The site on this LysR family transcriptional regulator from Vibrio anguillarum mixes greasy and polar chemistry. Isoleucine, proline and methionine side chains lie among serines and basic residues, so a binder has to cover the nonpolar patches while supplying partners for the polar groups beside them.

Target sequence: MNLRSIDLNLLTILEKLLIHKHISQAAQVLNMSQPAVSRALMRLREQFGDPLLVKVKNEYRLTVKGERLYSELEISLNTIRHMLVDDEFDPQQYSGVFTIGAWDFEMMM

Starting design, a 69-residue minibinder: GPKPKIKAYIPEGIDLLLAKLGITDKAKAKETSMLFILFLEDEYDLEKEVTEEEFDAIVEKRVEALKND

Predicted starting complex, target first:
Amino acid sequence: MNLRSIDLNLLTILEKLLIHKHISQAAQVLNMSQPAVSRALMRLREQFGDPLLVKVKNEYRLTVKGERLYSELEISLNTIRHMLVDDEFDPQQYSGVFTIGAWDFEMMM
Amino acid sequence: GPKPKIKAYIPEGIDLLLAKLGITDKAKAKETSMLFILFLEDEYDLEKEVTEEEFDAIVEKRVEALKND
């Protein structure tokens, strides 16, 4: 996965999903419909190859990857927000190797 | 009484949801079915026992949400 393959709006939705751990609560904060946020989560899961957020004993928890993304998103998105106010920009290109693993979400239900 | 759990209704709920929305396209049906499962996980305890009437009300709530989206 590379930076050009992910929508910045999708990352802002991810941030709220990881903070609130509920689709409907993230939707309310984002002023989006619950189905729209659900579609975004489905796309995020596909792009990262990970559930990110799972329900265990009726409580949502972040996966290991979800925890890492959450810790990084706060910093990354704040840097981007700062760039939009200030014209100084560090054009460091993000790249990484990503392996999409099999995930059976039906076992989680 | 032995009421089924919400999760036990899911296959019938998907059929009912797709019928009420008039969805016949297989790709759209798959997406809508996955959205329904996420909705149920988000709003309900899937282990909760409910009557058929209570579950039908849940399906109607989802139909309304998807029509307004």

Nothing here has been made or assayed, and every structure and binding effect is a prediction.

In the starting model, the binder's second helix lays M34, L35 and L38 across the target's M42, with the leucines also reaching S38. Binder D42 hydrogen-bonds around target I23 and S24, while binder E31 and D69 form salt bridges with target R39. Each candidate is compared with the parent sequence, the best design up to that point.

## Candidate 1: positions 42 and 69

The variant with D to F at both positions 42 and 69 is predicted to lose affinity. No reliable pose emerges. In the parent, D42 hydrogen-bonds to the backbone of target I23 and S24 and to the S24 side chain, while D69 engages target S33 and R39. Phenylalanine can supply none of these polar interactions, so either substitution could be responsible.

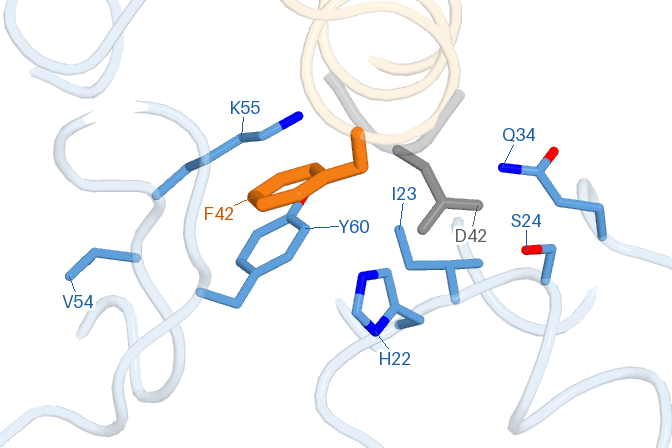
D to F at position 42, overlaid on the parent pose near I23, S24 and Y60, with the old side chain gray, the new one orange and target residues blue. Throughout, dashed lines are the polar contacts of just the one model drawn; the text follows the consensus of the predictions, so the two can differ.

## Candidate 2: positions 31 and 45

With E to H at position 31 and D to Y at position 45, the binder's hold is expected to loosen greatly. Its placement becomes uncertain. Histidine, mostly neutral, is probably a poor replacement in the salt bridge to target R39, and tyrosine is much bulkier than the aspartate resting on target N58.

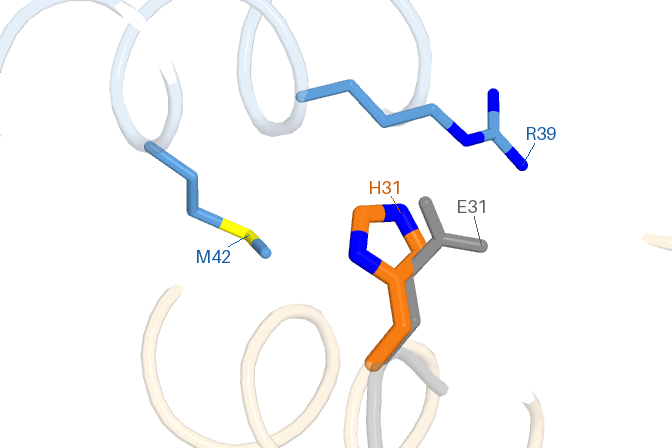
E to H at position 31, overlaid on the parent pose beside target R39 and M42.

## Candidate 3: positions 35 and 41

The modelled effect of L to D at position 35 and E to M at position 41 is a large drop in engagement. The complex has no dependable geometry. L35 normally lies against target S38, R39 and M42, where burying a carboxylate could be costly. E41 binds target K55 through a backbone hydrogen bond, which methionine could in principle keep, so I suspect position 35 more.

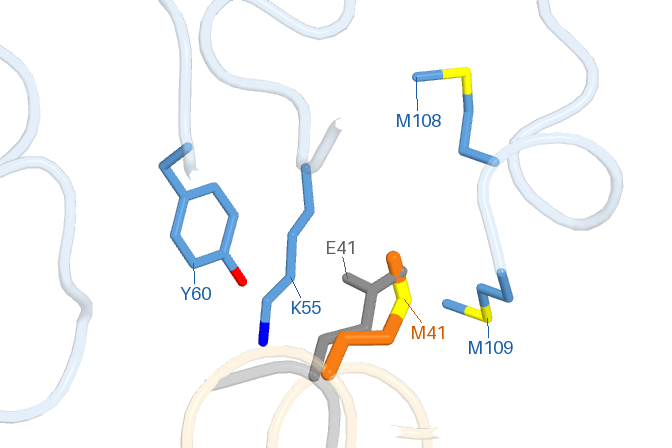
E to M at position 41, overlaid on the parent pose near target K55 and Y60.

## Candidate 4: positions 62 and 69

The variant with R to M at position 62 and D to W at position 69 binds more weakly in the prediction. It yields no trustworthy pose. Methionine cannot reproduce the hydrogen bond from R62 to target Q34, and tryptophan removes the charge facing target R39, though their separate costs are unknown.

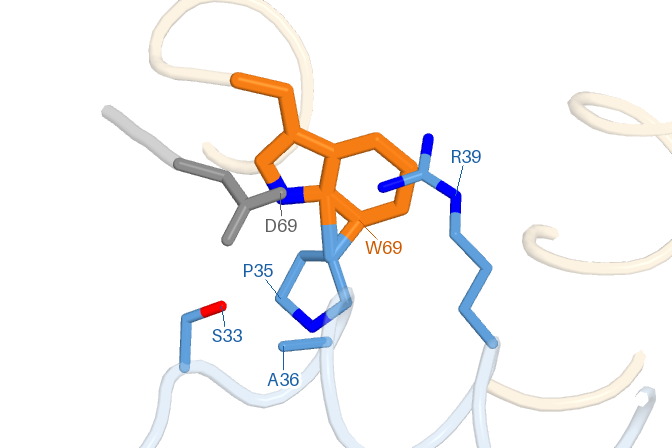
D to W at position 69, with target S33, P35, A36 and R39.

## Candidate 5: positions 63 and 67

Given V to A at position 63 and K to R at position 67, the computed hold tightens. Both sit in the binder's third helix and make no persistent target contact before or after, so the interface does not explain the gain. Alanine's preference for helices might contribute. Both substitutions enter the parent sequence.

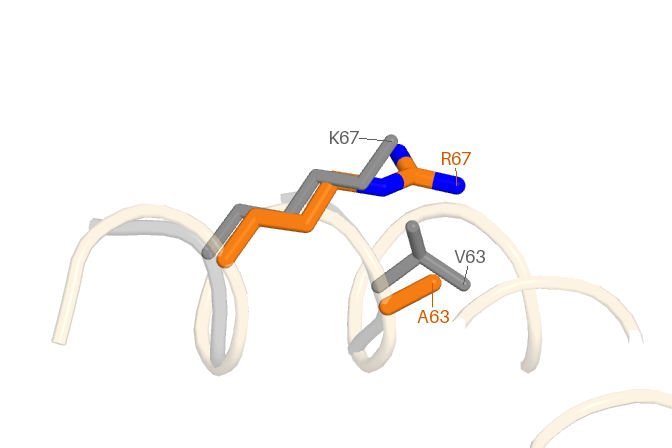
V to A at position 63 and K to R at position 67, with no target residue close enough to draw.

## Candidate 6: positions 8 and 62

A to D at position 8 with R to Q at position 62 greatly improves predicted engagement. Position 8, in the first helix, stays clear of the target, and Q62 only grazes target Q34, where arginine made a hydrogen bond. That bond is evidently dispensable, but the contacts do not account for the improvement. Both changes make the binder more negative, which may suit a site bearing arginines and lysine. Both are carried forward.

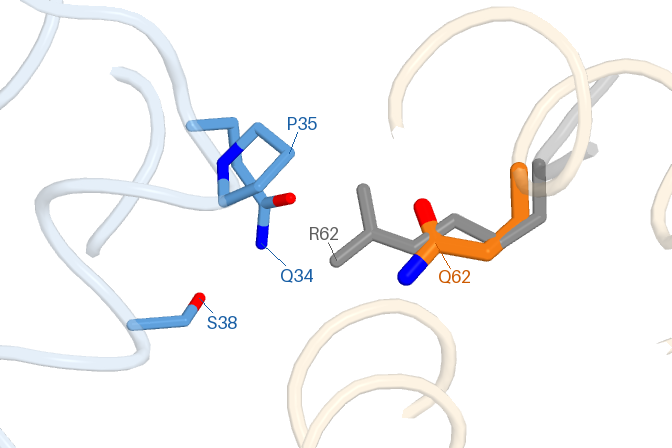
R to Q at position 62, with target Q34, P35 and S38.

## Candidate 7: positions 5 and 12

The variant with K to P at position 5 and E to A at position 12 is predicted to keep about the same affinity. Neither the loop position 5 nor the helical position 12 has lasting contact with the target in either form, which fits the neutral result. The parent stays as it is.

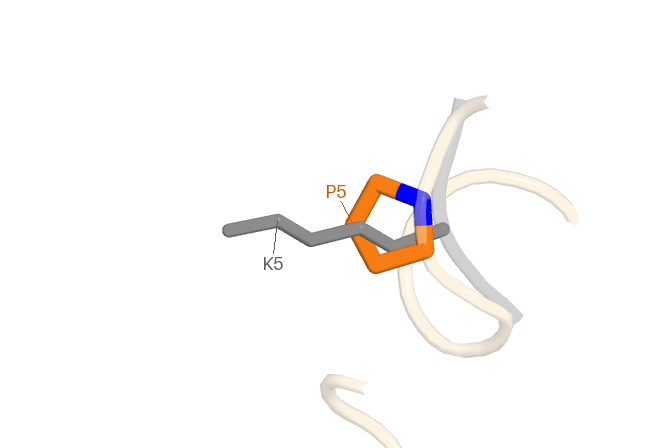
K to P at position 5, with no target residue within drawing range.

## Candidate 8: positions 43 and 45

With E to A at position 43 and D to S at position 45, the modelled hold becomes far looser. The binder finds no convincing placement. In the parent, E43 merely brushes target S24 and D45 leans on target N58. Such modest contacts hardly explain the loss, although removing acids near target K55 may weaken electrostatic attraction.

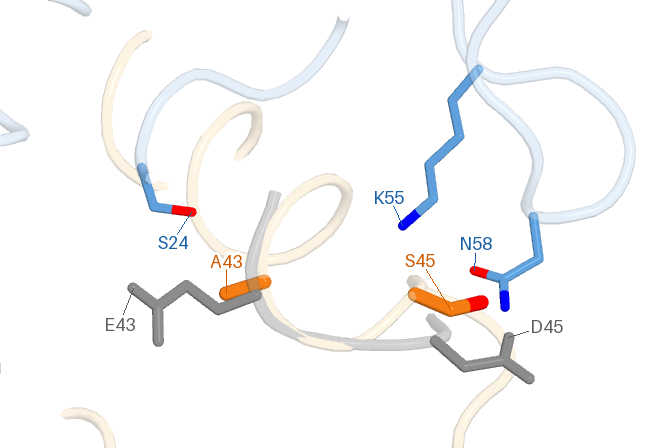
E to A at position 43 and D to S at position 45, overlaid on the parent pose with target S24, K55 and N58.

## Candidate 9: positions 39 and 66

F to Q at position 39 with L to Y at position 66 sharply reduces computed engagement. Yet the interface gains contacts. Where F39 skimmed target Q34, glutamine sits against it and hydrogen-bonds to target S38. Y66 keeps the contact with target P35, and binder E43 adds a hydrogen bond to target Q34. The contacts leave the loss unexplained; perhaps the original hydrophobic residues support the binder's own fold.

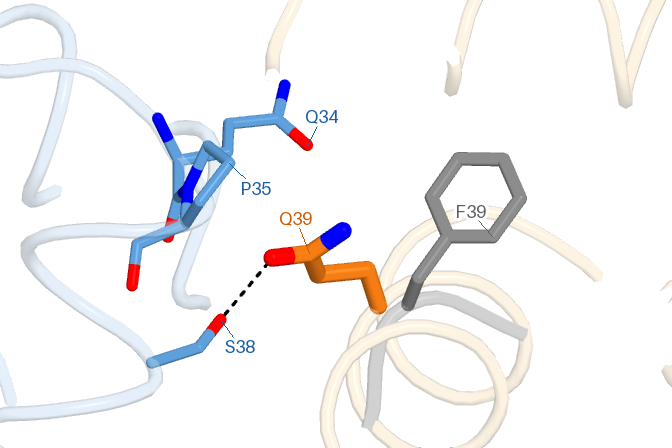
F to Q at position 39, with target Q34, P35 and S38.

## Candidate 10: positions 38, 41, 42 and 66

The variant with L to Y at position 38, E to R at 41, D to Y at 42 and L to R at 66 is predicted to lose much of its affinity. No credible pose remains. The tyrosines may crowd target I23, which both L38 and D42 touch, and the arginines bring positive charge toward target K55 and P35. Blame cannot be apportioned.

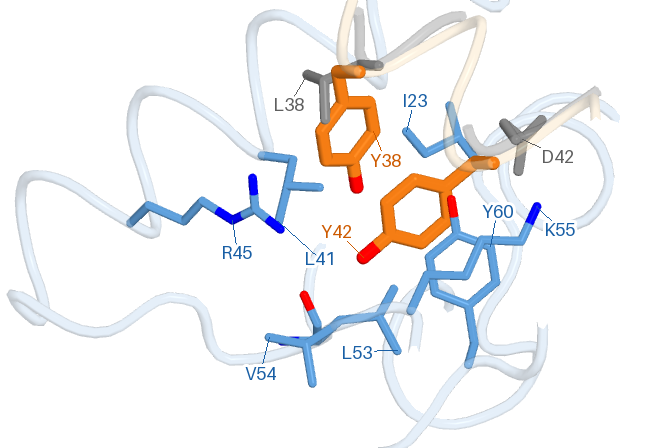
L to Y at position 38 and D to Y at position 42, overlaid on the parent pose near target I23, R45 and Y60.

## Candidate 11: positions 38 and 69

With L to F at position 38 and D to E at position 69, the hold is expected to loosen. F38 retains leucine's contacts with target I23, S38 and M42 and also reaches R45. E69 preserves aspartate's interactions and adds a hydrogen bond to the backbone of target A36. No lost contact explains the decline, though the ring may fit less comfortably than leucine.

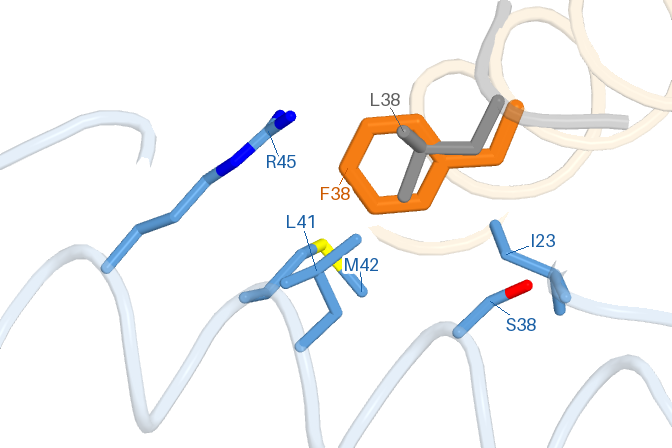
L to F at position 38, with target I23, S38, M42 and R45.

## Candidate 12: positions 35 and 45

Modelled engagement falls steeply with L to W at position 35 and D to H at position 45. The pose is unresolved. An indole may be too large for leucine's place against target S38, R39 and M42, while histidine removes the acid beside target N58.

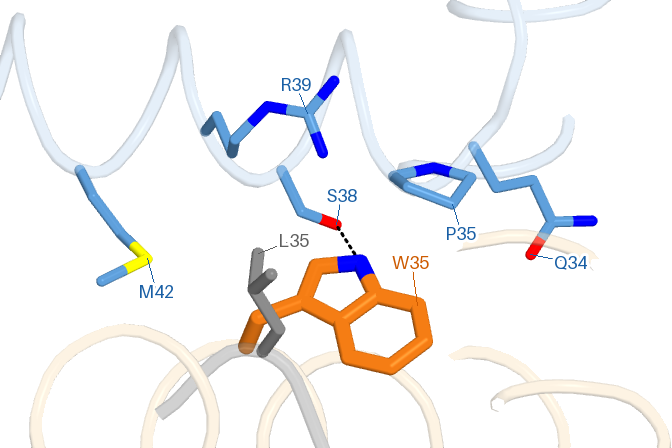
L to W at position 35, with target P35, S38, R39 and M42.

## Candidate 13: positions 38, 41, 42 and 45

The variant with L to I at position 38, E to D at 41, D to N at 42 and D to L at 45 has far lower predicted affinity. Of leucine's partners, I38 keeps only target M42. N42 shifts its hydrogen bonds to the backbone of target K21 and I23, giving up S24 and Y60. D41 still bonds to target Y60, but the backbone links from positions 41 and 44 to target K55 disappear, and L45 leaves target N58. New hydrogen bonds from binder E43 and Q62 apparently cannot compensate.

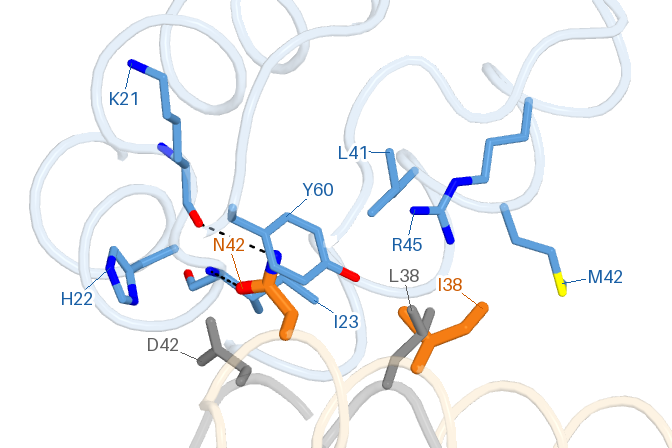
D to N at position 42 and L to I at position 38, with target K21, H22, I23 and M42.

## Candidate 14: positions 45 and 69

Given D to V at position 45 and D to R at position 69, the computed hold slackens greatly. V45 still touches target N58, albeit without a charge. R69 loses the contacts with target S33 and P35 and places a positive charge beside target R39. Turning a salt bridge into repulsion is the likeliest cause, though valine may contribute.

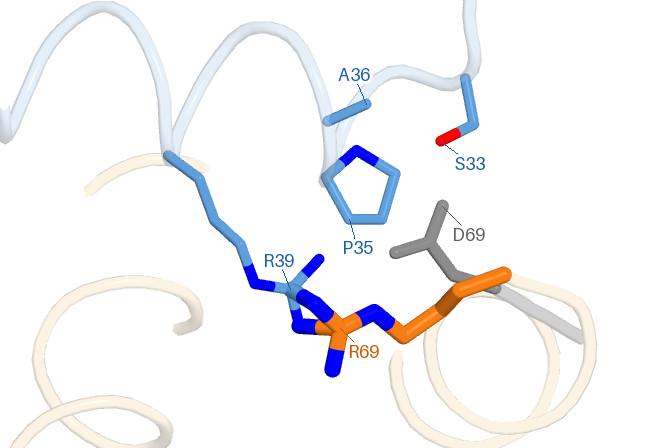
D to R at position 69, with target S33, P35 and R39.

## Candidate 15: positions 41 and 42

E to W at position 41 with D to T at position 42 strongly reduces predicted engagement. The binder has no well-defined placement. In the parent, this pair makes backbone hydrogen bonds with target K55 and Y60. Tryptophan's bulk may disturb that arrangement, and threonine probably cannot match the carboxylate's bonding to target I23 and S24.

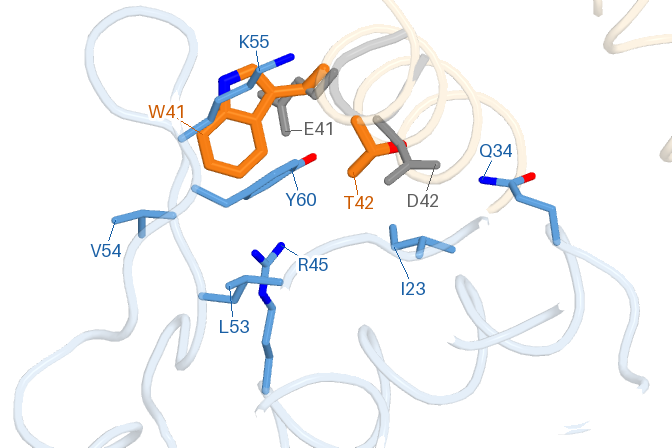
E to W at position 41 and D to T at position 42, overlaid on the parent pose near target I23, K55 and Y60.

## Candidate 16: positions 35 and 39

The variant with L to F at position 35 and F to Y at position 39 is predicted to bind far more weakly. Again the pose is uncertain. A ring at 35 may be too bulky against the target helix carrying S38 and M42, although the added hydroxyl at 39, near target Q34, could also interfere.

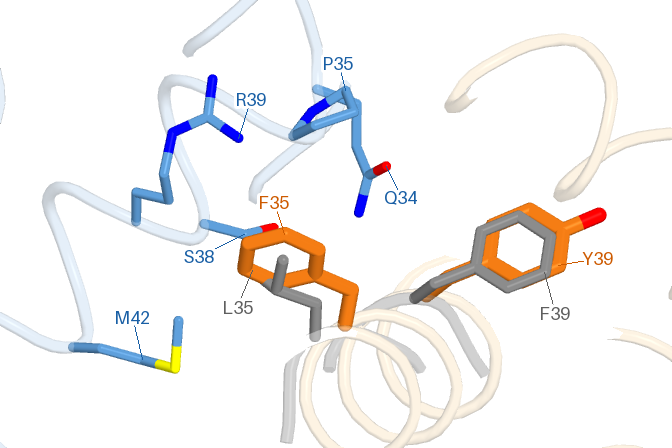
L to F at position 35 and F to Y at position 39, with target Q34, S38, R39 and M42.

## Candidate 17: positions 34, 35, 49 and 69

With M to Q at position 34, L to I at 35, E to P at 49 and D to E at 69, the hold is expected to tighten. Binder Q34 still rests on target M42, while I35 trades M42 for P35 and keeps target S38 and R39. E69 retains aspartate's interactions, and P49 lies in a loop off the interface. Binder E31 now also packs against target R39, and Q62 hydrogen-bonds to target Q34, though binder K28 comes unfavorably near R39. No single substitution can take the credit, and all four are kept.

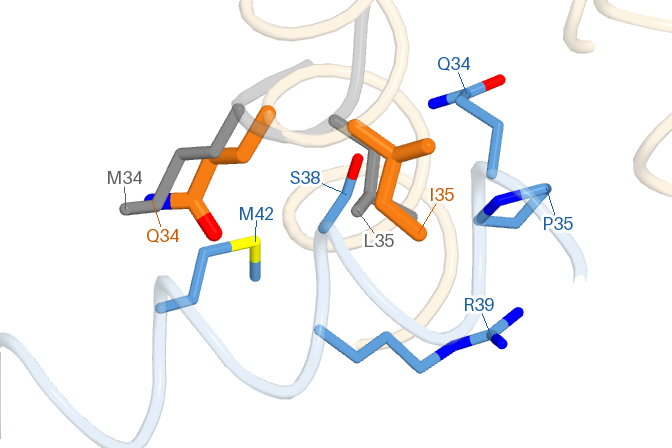
L to I at position 35 and M to Q at position 34, with target P35, S38, R39 and M42.

## What the target asks of a binder

Candidate 17 is the best design overall, with a confidently modelled interface and far better predicted binding than the start.

Final sequence: GPKPKIKDYIPEGIDLLLAKLGITDKAKAKETSQIFILFLEDEYDLEKPVTEEEFDAIVEKQAEALRNE

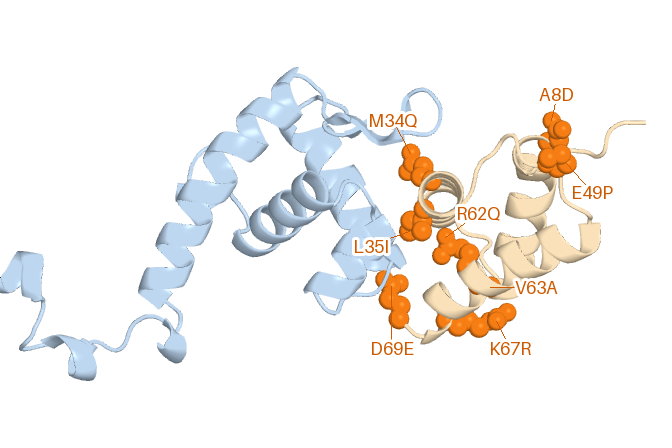
The final complex, with the target pale blue, the binder pale orange and side chains that differ from the start as orange spheres.

Because substitutions always come in groups, these preferences are inferences. The predictions favor aliphatic side chains against the target's nonpolar patches: isoleucine or leucine at binder position 35, leucine at 38 against target I23 and M42, and leucine at 66 on target P35. Glutamine is accommodated at 34 and 62, and phenylalanine is best retained at 39.

Around that core, they favor acids at 31 and 69 for target R39, and aspartate at 42 for target I23 and S24. Binder E41 and Y44 hold the backbone links to target K55, and every candidate that replaces the neighboring D45 fares much worse.

The models argue against aromatic rings at 35, 38, 42 and 69, a positive charge at 69, and stripping acids from positions 41 to 45. Extra contacts alone do not ensure better predicted binding, whereas positions away from the interface, which feature in every improvement, deserve attention.